The target is a DUF4176 domain-containing protein from Bacillaceae, possibly a single domain of it.

Target sequence: MSNTLLPIGSVVKILNVRKIVMIYGRNQLQTSSQKRYDYVSVPYPEGNINENYNLFFNHDMIEEVLFEGYQTQEEKALQETFKG

The starting design is a 94-residue minibinder: ERLEEAREALRFLLQFFEDDEEAERFLQEMQGVEGSAEKIRKLIEKFFPEPLRRFVLNLLAAGVGGDDEDISDETLVEAFKLFVEAAKEYLAEQ

A model of the two together, with the target as the first chain:
């Protein structure tokens, strides 16, 4: 099942959007909406410009994973904390 | 200063469109909705899917300095004027 969140550094294409983004964080609270999202991202290749350019979205919006970020045992352990 | 920020934000936002024809259509339709927050919000809904709408609204308002949860109609209309100016410049260059 694809319930495991992508590692940070993953570059993805979002449905109906030409601009690609890099995953910067997972299991994130968007303070402006008080909603929790699977991901917060920064634009690729610009990176972190400022918080107004950060895009929050859930995994079901990902059309394609262009690059999967680096995985270690530490990342896998962190993923287990998101399931609770 | 604020116009320069609006120019940068607009050029960034145009990268989100599927193709350049859709981007140009968005820029043209921006001219027709200036001054009406209701029409501005409907324009954004027309061109951007649900997860992007808040992002677009926040980006359009960032040059005016709103810091609350939602963007007021007054703030949106004022910020949008700068984006209309940026759009006119962009279209004239193309």
């Amino acid at each position: 099942m694809s319930n495991t969140l992508l590692p940070i550094g993953s570059v993805v294409k979002i449905l109906n959007v030409r601009k690609i983004v890099m995953i910067y964080g997972r299991n994130q609270l968007q303070t402006s909406s008080q909603k929790r999202y699977d991901y917060v991202s920064v634009p690729y290749p610009e990176g972190n410009i400022n918080e107004n350019y950060n895009l929050f979205f859930n995994h079901d919006m990902i059309e394609e994973v262009l690059f999967e970020g680096y995985q270690t045992q530490e990342e896998k352990a962190l993923q287990e904390t998101f399931k609770g | 200063e604020r116009l320069e920020e609006a120019r940068e934000a607009l050029r960034f936002l145009l990268q989100f469109f599927e193709d350049d024809e859709e981007a140009e259509r968005f820029l043209q339709e921006m001219q027709g909705v200036e001054g009406s927050a209701e029409k501005i919000r409907k324009l954004i809904e027309k061109f951007f899917p649900e997860p992007l709408r808040r992002f677009v609204l926040n980006l359009l308002a960032a040059g005016v300095g709103g810091d609350d949860e939602d963007i007021s109609d007054e703030t949106l209309v004022e910020a949008f004027k700068l984006f209309v100016e940026a759009a006119k410049e962009y279209l004239a260059e193309q």

Every structure and every effect on binding described here comes from computation, with no laboratory measurement behind it.

The binder sits on the target mainly through helices 1 and 4. From helix 1, Phe12 rests against target Lys19, Pro43 and Tyr53, while binder residues 15 to 18 hydrogen-bond along the target loop from Asn16 to Lys19. Binder Asp20 forms a salt bridge with target Arg18. On helix 4, Pro51 meets target Met61, Phe55 covers target Tyr53, Asn54 and Leu55, and Leu59 also reaches target Tyr53. Each candidate carries substitutions in the binder and is compared with the working design, the best one so far.

What does R54Q do in helix 4?

Prediction: It is expected to be strongly advantageous and becomes the working design. Arg54 lay against target Ser33, whereas Gln54 contacts target Gln30, Ser32 and Ser33. A shorter, neutral amide may fit this polar loop region better. The binder's backbone bonds also rearrange, with Leu14 and Phe17 holding target Arg18 and Glu18 pairing with target Asn16.

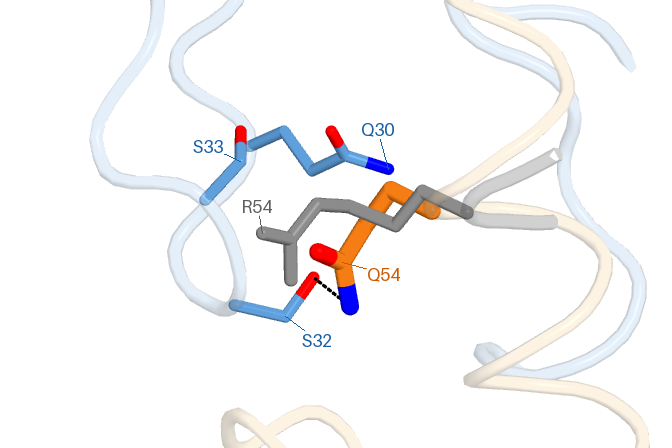
R54Q is shown with the old side chain in gray, the new one in orange, and target Gln30, Ser32 and Ser33 in blue. Dashes in these pictures mark polar contacts in a single prediction; the description keeps to bonds found in a majority of the models.

How does the loop substitution G66Y fare?

Prediction: The model finds it damaging. The backbone of Gly66 hydrogen-bonds to target Asn52, which Tyr66 only grazes, and binder Asp68 loses its bonds to target Thr31 and Ser32. The loop may need glycine's conformational freedom.

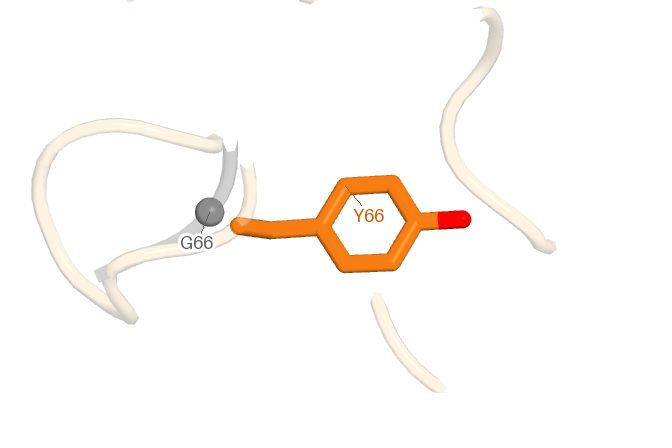
G66Y is shown with no target residue near enough to be drawn.

What follows from P51L, at the start of helix 4?

Prediction: It is predicted to be severely damaging. Leu51 keeps proline's contact with target Met61 and adds target Phe57, but the backbone bonds around target Arg18 revert to their starting pattern. Proline's compact, rigid ring may matter more than extra hydrophobic reach.

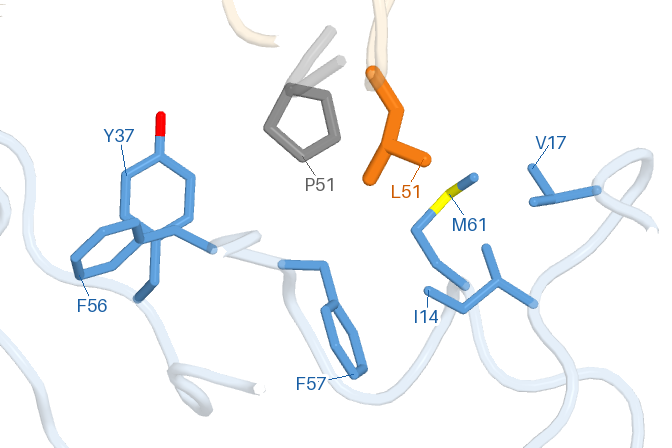
P51L is shown among target residues including Tyr37, Phe56, Phe57 and Met61.

What about P51E/L59E, both in helix 4?

Prediction: The computed effect is very damaging. The glutamates still touch target Met61 and Tyr53, respectively, but binder Gln54, Phe55 and Ala62 all lose contacts. Charges against these largely nonpolar partners are probably costly to bury, though the two effects cannot be separated.

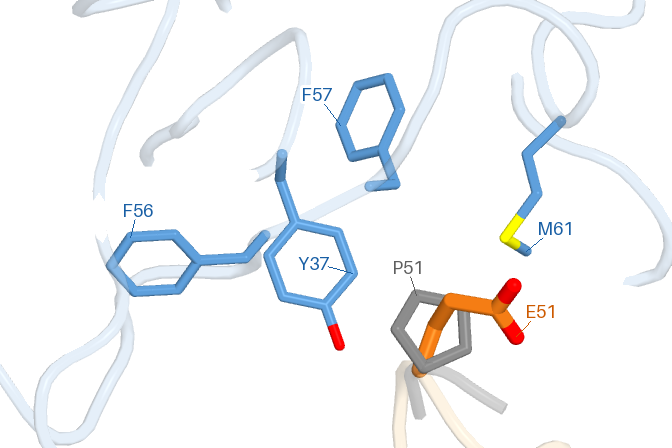
P51E is shown beside target Tyr37, Phe56, Phe57 and Met61.

And L59Y alone?

Prediction: This is also modelled as severely damaging. Tyr59 lies against target Tyr53 as leucine did, but binder Gln54 leaves target Gln30 and Ser33, and binder Glu50 loses its salt bridge to target Lys35. The larger ring may displace helix 4.

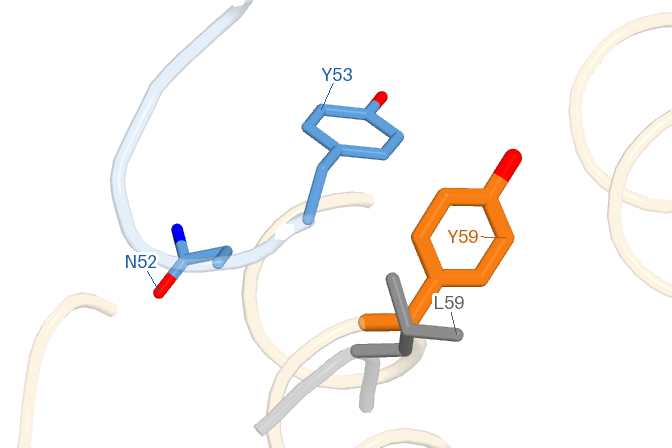
L59Y is shown with target Asn52 and Tyr53.

What is the effect of A62D, further along helix 4?

Prediction: A damaging effect is expected. Ala62 fits against target Asn52, while Asp62 hardly reaches it, and binder Asn58 loses its contact there too. This close approach seems to suit a small, uncharged side chain.

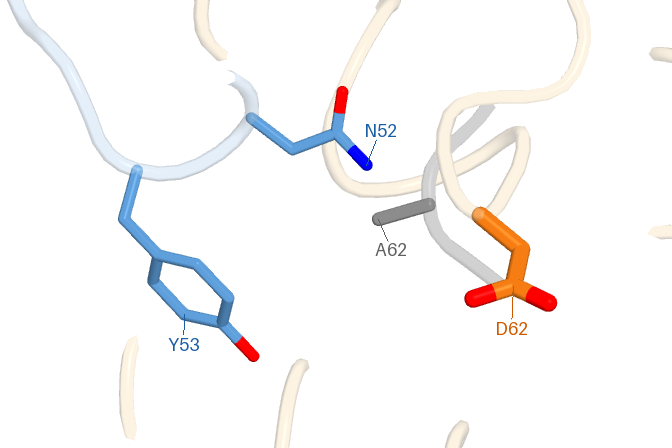
A62D is shown next to target Asn52 and Tyr53.

How does L14D/F17Y, in helix 1 and the following loop, compare?

Prediction: The pair is predicted to be highly damaging. Both original residues bond to target Arg18 through their backbones, and both replacements only brush it. Binder Glu18 also loses its backbone pairing with target Asn16. The more polar side chains may unsettle this segment, but neither is tested alone.

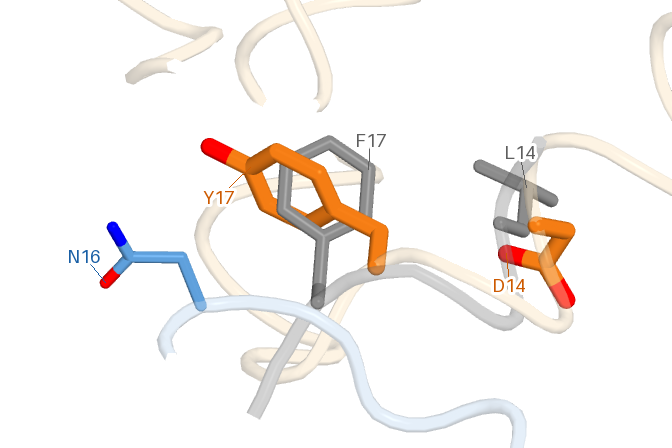
L14D/F17Y is shown with target Asn16.

What happens with F17S/E50D, in separate loops?

Prediction: It comes out as damaging in the model. Ser17 keeps the backbone pairing with target Arg18, but Asp50 lacks the salt bridge that Glu50 made to target Lys35. Aspartate may be too short, although losing the ring of Phe17 could also contribute.

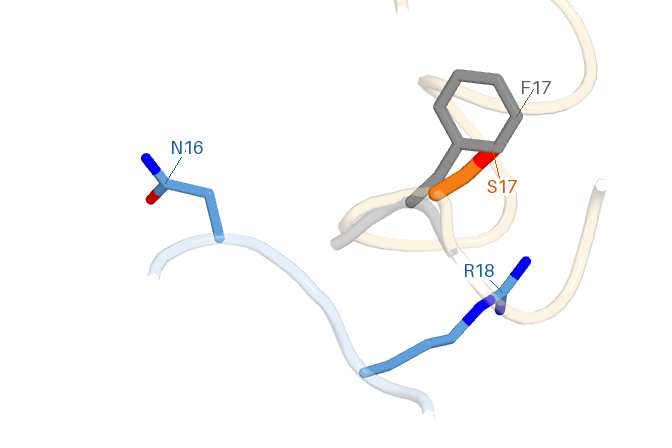
F17S is shown beside target Asn16 and Arg18.

What does P51M do?

Prediction: It is expected to be damaging, though less so than leucine. Met51 extends beyond target Met61 to target Tyr37, Phe57 and Asn58. A flexible chain may adapt better than a branched one, yet the wider contact apparently cannot replace proline's shape.

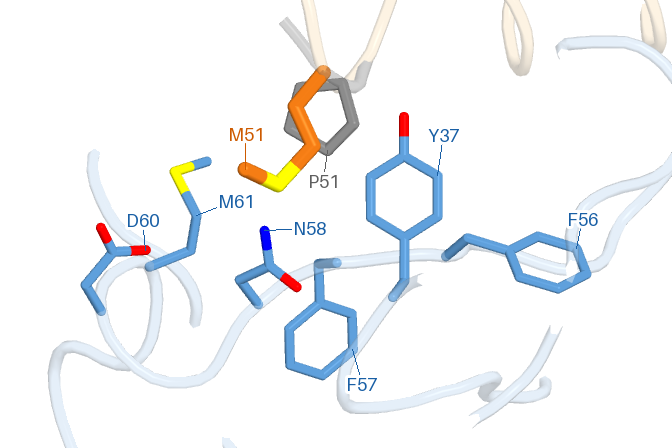
P51M is shown among target residues including Tyr37, Phe57, Asn58 and Met61.

How does F48L/F55L, in a loop and helix 4, fare?

Prediction: The computed outcome is damaging. Position 48 has no lasting target contact with either residue. Leu55 retains target Tyr53 and Leu55 but loses target Asn54, suggesting that the broad ring covers this surface better. An effect of F48L on the binder's own fold remains possible.

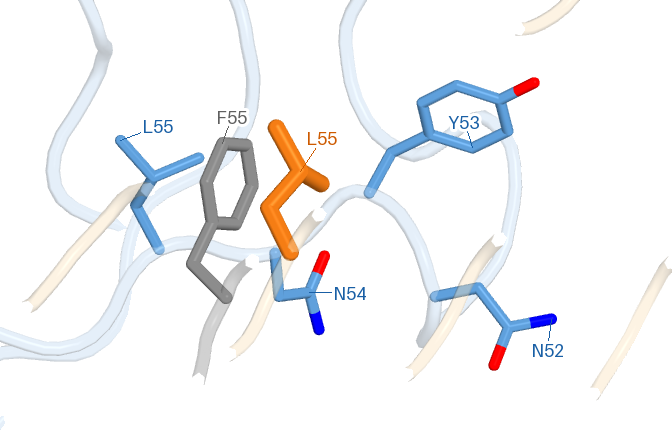
F55L is shown with target Asn52, Tyr53, Asn54 and Leu55.

What comes of the charge reversal E69R, in the loop after helix 4?

Prediction: The reversal is modelled as damaging. Both residues only skim target Ser32, but neighboring binder Asp68 loses its backbone bond to that serine. The cost may therefore be indirect, through the loop's shape.

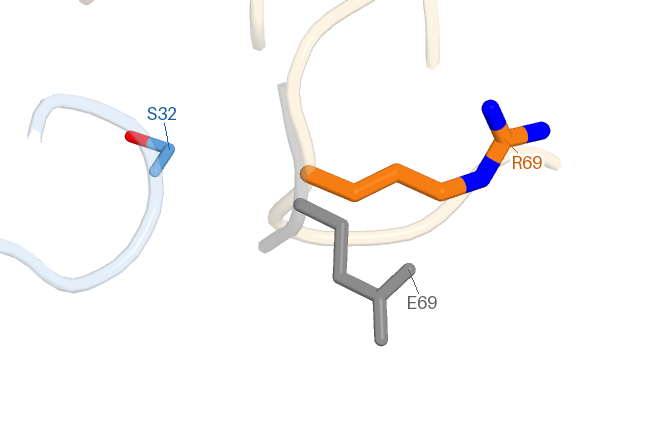
E69R is shown near target Ser32.

What about A23R in helix 2?

Prediction: It is predicted to be damaging. Ala23 scarcely contacts target Arg18, whereas Arg23 brings a positive charge close to it, and the nearby backbone bonds return to their starting pattern. Repulsion is a plausible cause.

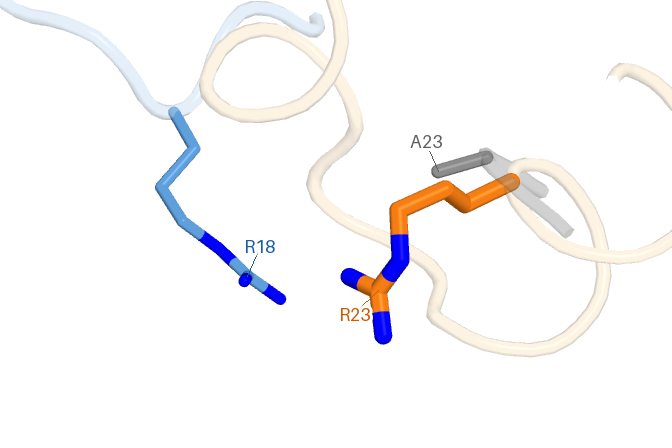
A23R is shown beside target Arg18.

What does E8F/F16V do in helix 1?

Prediction: This pair is expected to be advantageous and is carried forward with R54Q as the working design. Glu8 only grazed target Tyr53, while Phe8 settles against it and target Ile49. Binder Ala9 also gains target Tyr53, and binder Phe12 gains target Lys19 and Glu46. Val16 gives up phenylalanine's contacts with target Val17 and Lys19, making only slight contact with the target loop. Better hydrophobic coverage may explain the gain, but neither substitution is isolated.

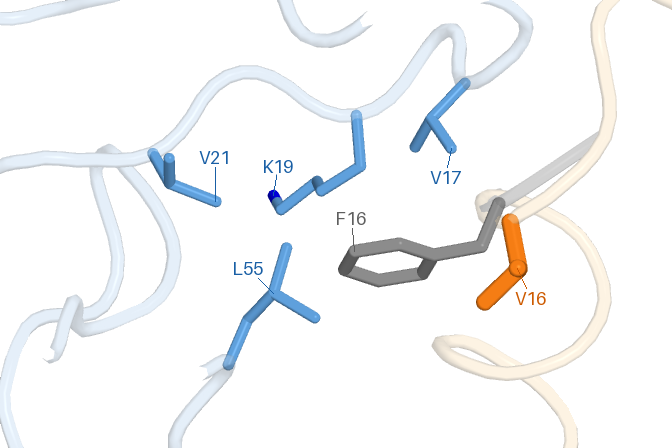
F16V is shown with target Val17, Lys19, Val21 and Leu55.

How does Q15E/D68P, in helix 1 and the loop after helix 4, compare?

Prediction: The model finds it tolerated, and the working design stays. Glu15 keeps the backbone bonds to target Arg18 and Lys19. Pro68 gives up aspartate's backbone bond to target Ser32, but removes a like charge near target Glu51 and contacts target Asn52. These effects may offset each other.

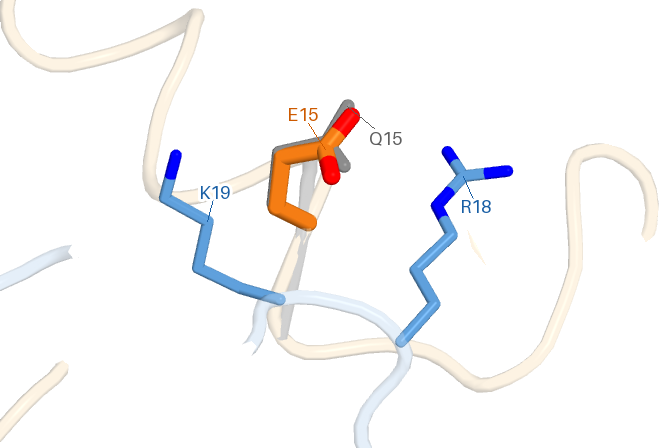
Q15E is shown beside target Arg18 and Lys19.

What does A62D do in the current working design?

Prediction: It is again computed to be damaging. Asp62 keeps alanine's contacts with target Asn52 and Tyr53 and hydrogen-bonds to both, as well as to target Asn50. However, binder Ala9 leaves target Tyr53 and binder Gln54 leaves target Ser32. The new bonds may not repay the cost of accommodating a charge.

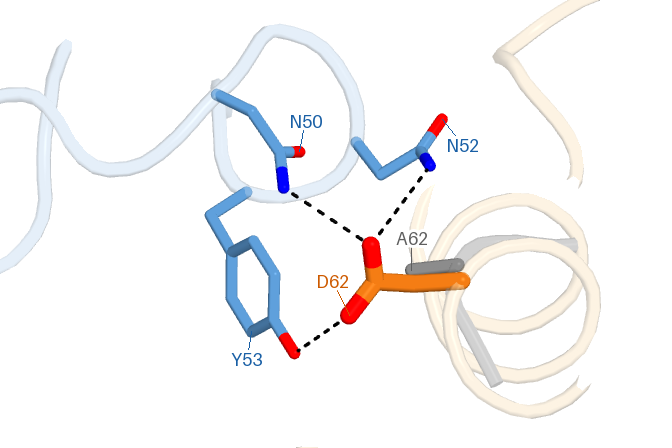
A62D is shown with target Asn50, Asn52 and Tyr53.

What is the effect of Q15D?

Prediction: It is expected to be tolerated, with no clear gain. Asp15 preserves glutamine's backbone bonds to target Arg18 and Lys19 and adds a salt bridge to that arginine. Such a bridge may be worth little when competing with water.

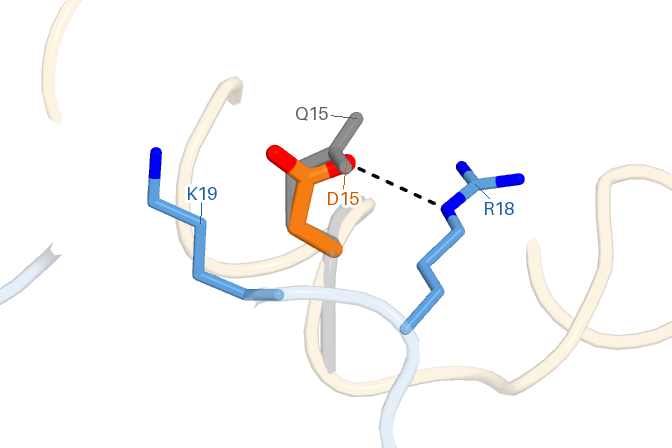
Q15D is shown with target Arg18 and Lys19.

And Q15E on its own?

Prediction: It too is predicted to be tolerated and is not adopted. Glu15 no longer rests against target Arg18, but the backbone bonds persist. This position appears to work mainly through its backbone.

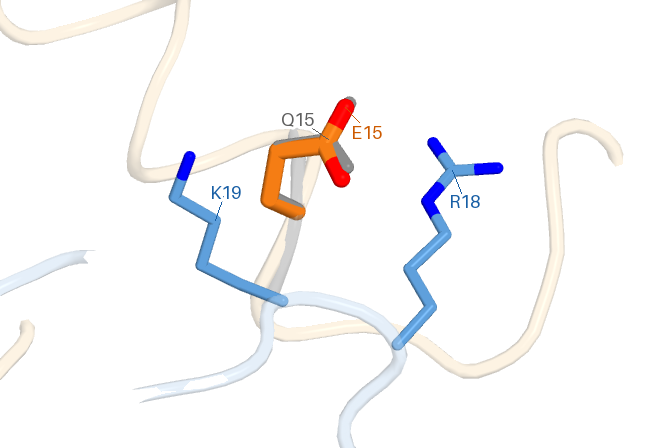
Q15E is shown next to target Arg18 and Lys19.

How does F55L/D68A fare?

Prediction: The modelled effect is damaging. Leu55 again loses target Asn54, while Ala68 trades aspartate's backbone bond to target Ser32 for one to target Asn52. F55L is a reasonable suspect, since it recurs in damaging pairs and position 68 accepts proline, but it is never tested alone.

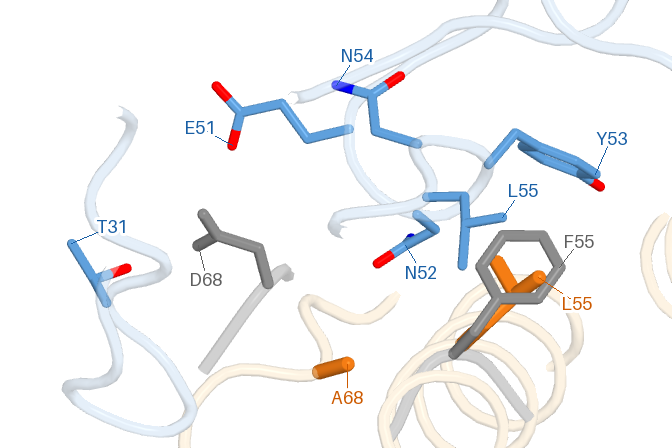
F55L/D68A is shown among target residues including Glu51, Asn52, Tyr53, Asn54 and Leu55.

The best design overall is E8F/F16V/R54Q, predicted to be far better than the start and to have a confidently modelled interface.

Final sequence: ERLEEARFALRFLLQVFEDDEEAERFLQEMQGVEGSAEKIRKLIEKFFPEPLRQFVLNLLAAGVGGDDEDISDETLVEAFKLFVEAAKEYLAEQ

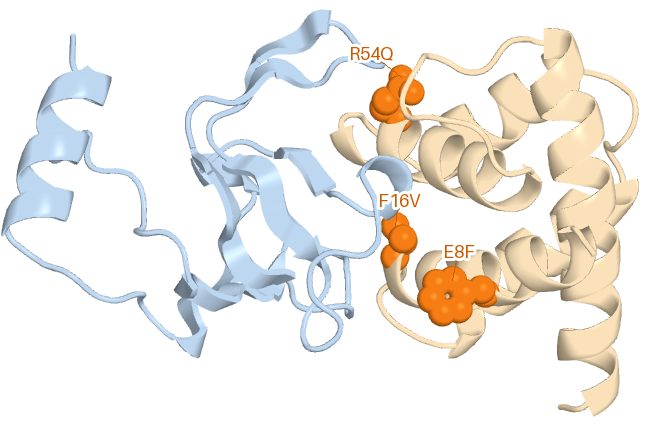
The whole final complex is shown with the target in pale blue, the binder in pale orange, and the side chains that differ from the start as orange spheres.

The predictions favor a hydrophobic surface around target Tyr53, built from binder Phe8 (introduced with Val16), Ala9, Phe12, Phe55, Leu59 and Ala62. They favor leucine over tyrosine at 59, a small neutral residue at 62, and probably an aromatic ring at 55. Binder Pro51 suits the patch formed by target Tyr37, Phe56, Phe57 and Met61, and neutral Gln54 suits target Ser32 and Ser33.

Along the target loop from Asn16 to Lys19, the predictions favor intact backbone bonding from binder Leu14, Gln15, Phe17 and Glu18, with Asp20 opposite target Arg18. Position 15 accepts glutamine, glutamate or aspartate. The loop after helix 4 does best with Gly66 and Glu69 retained.

The model argues against positive charge beside target Arg18, acidic residues on the contact face of helix 4, and larger side chains at binder positions 51, 59 and 66, even when they add contacts.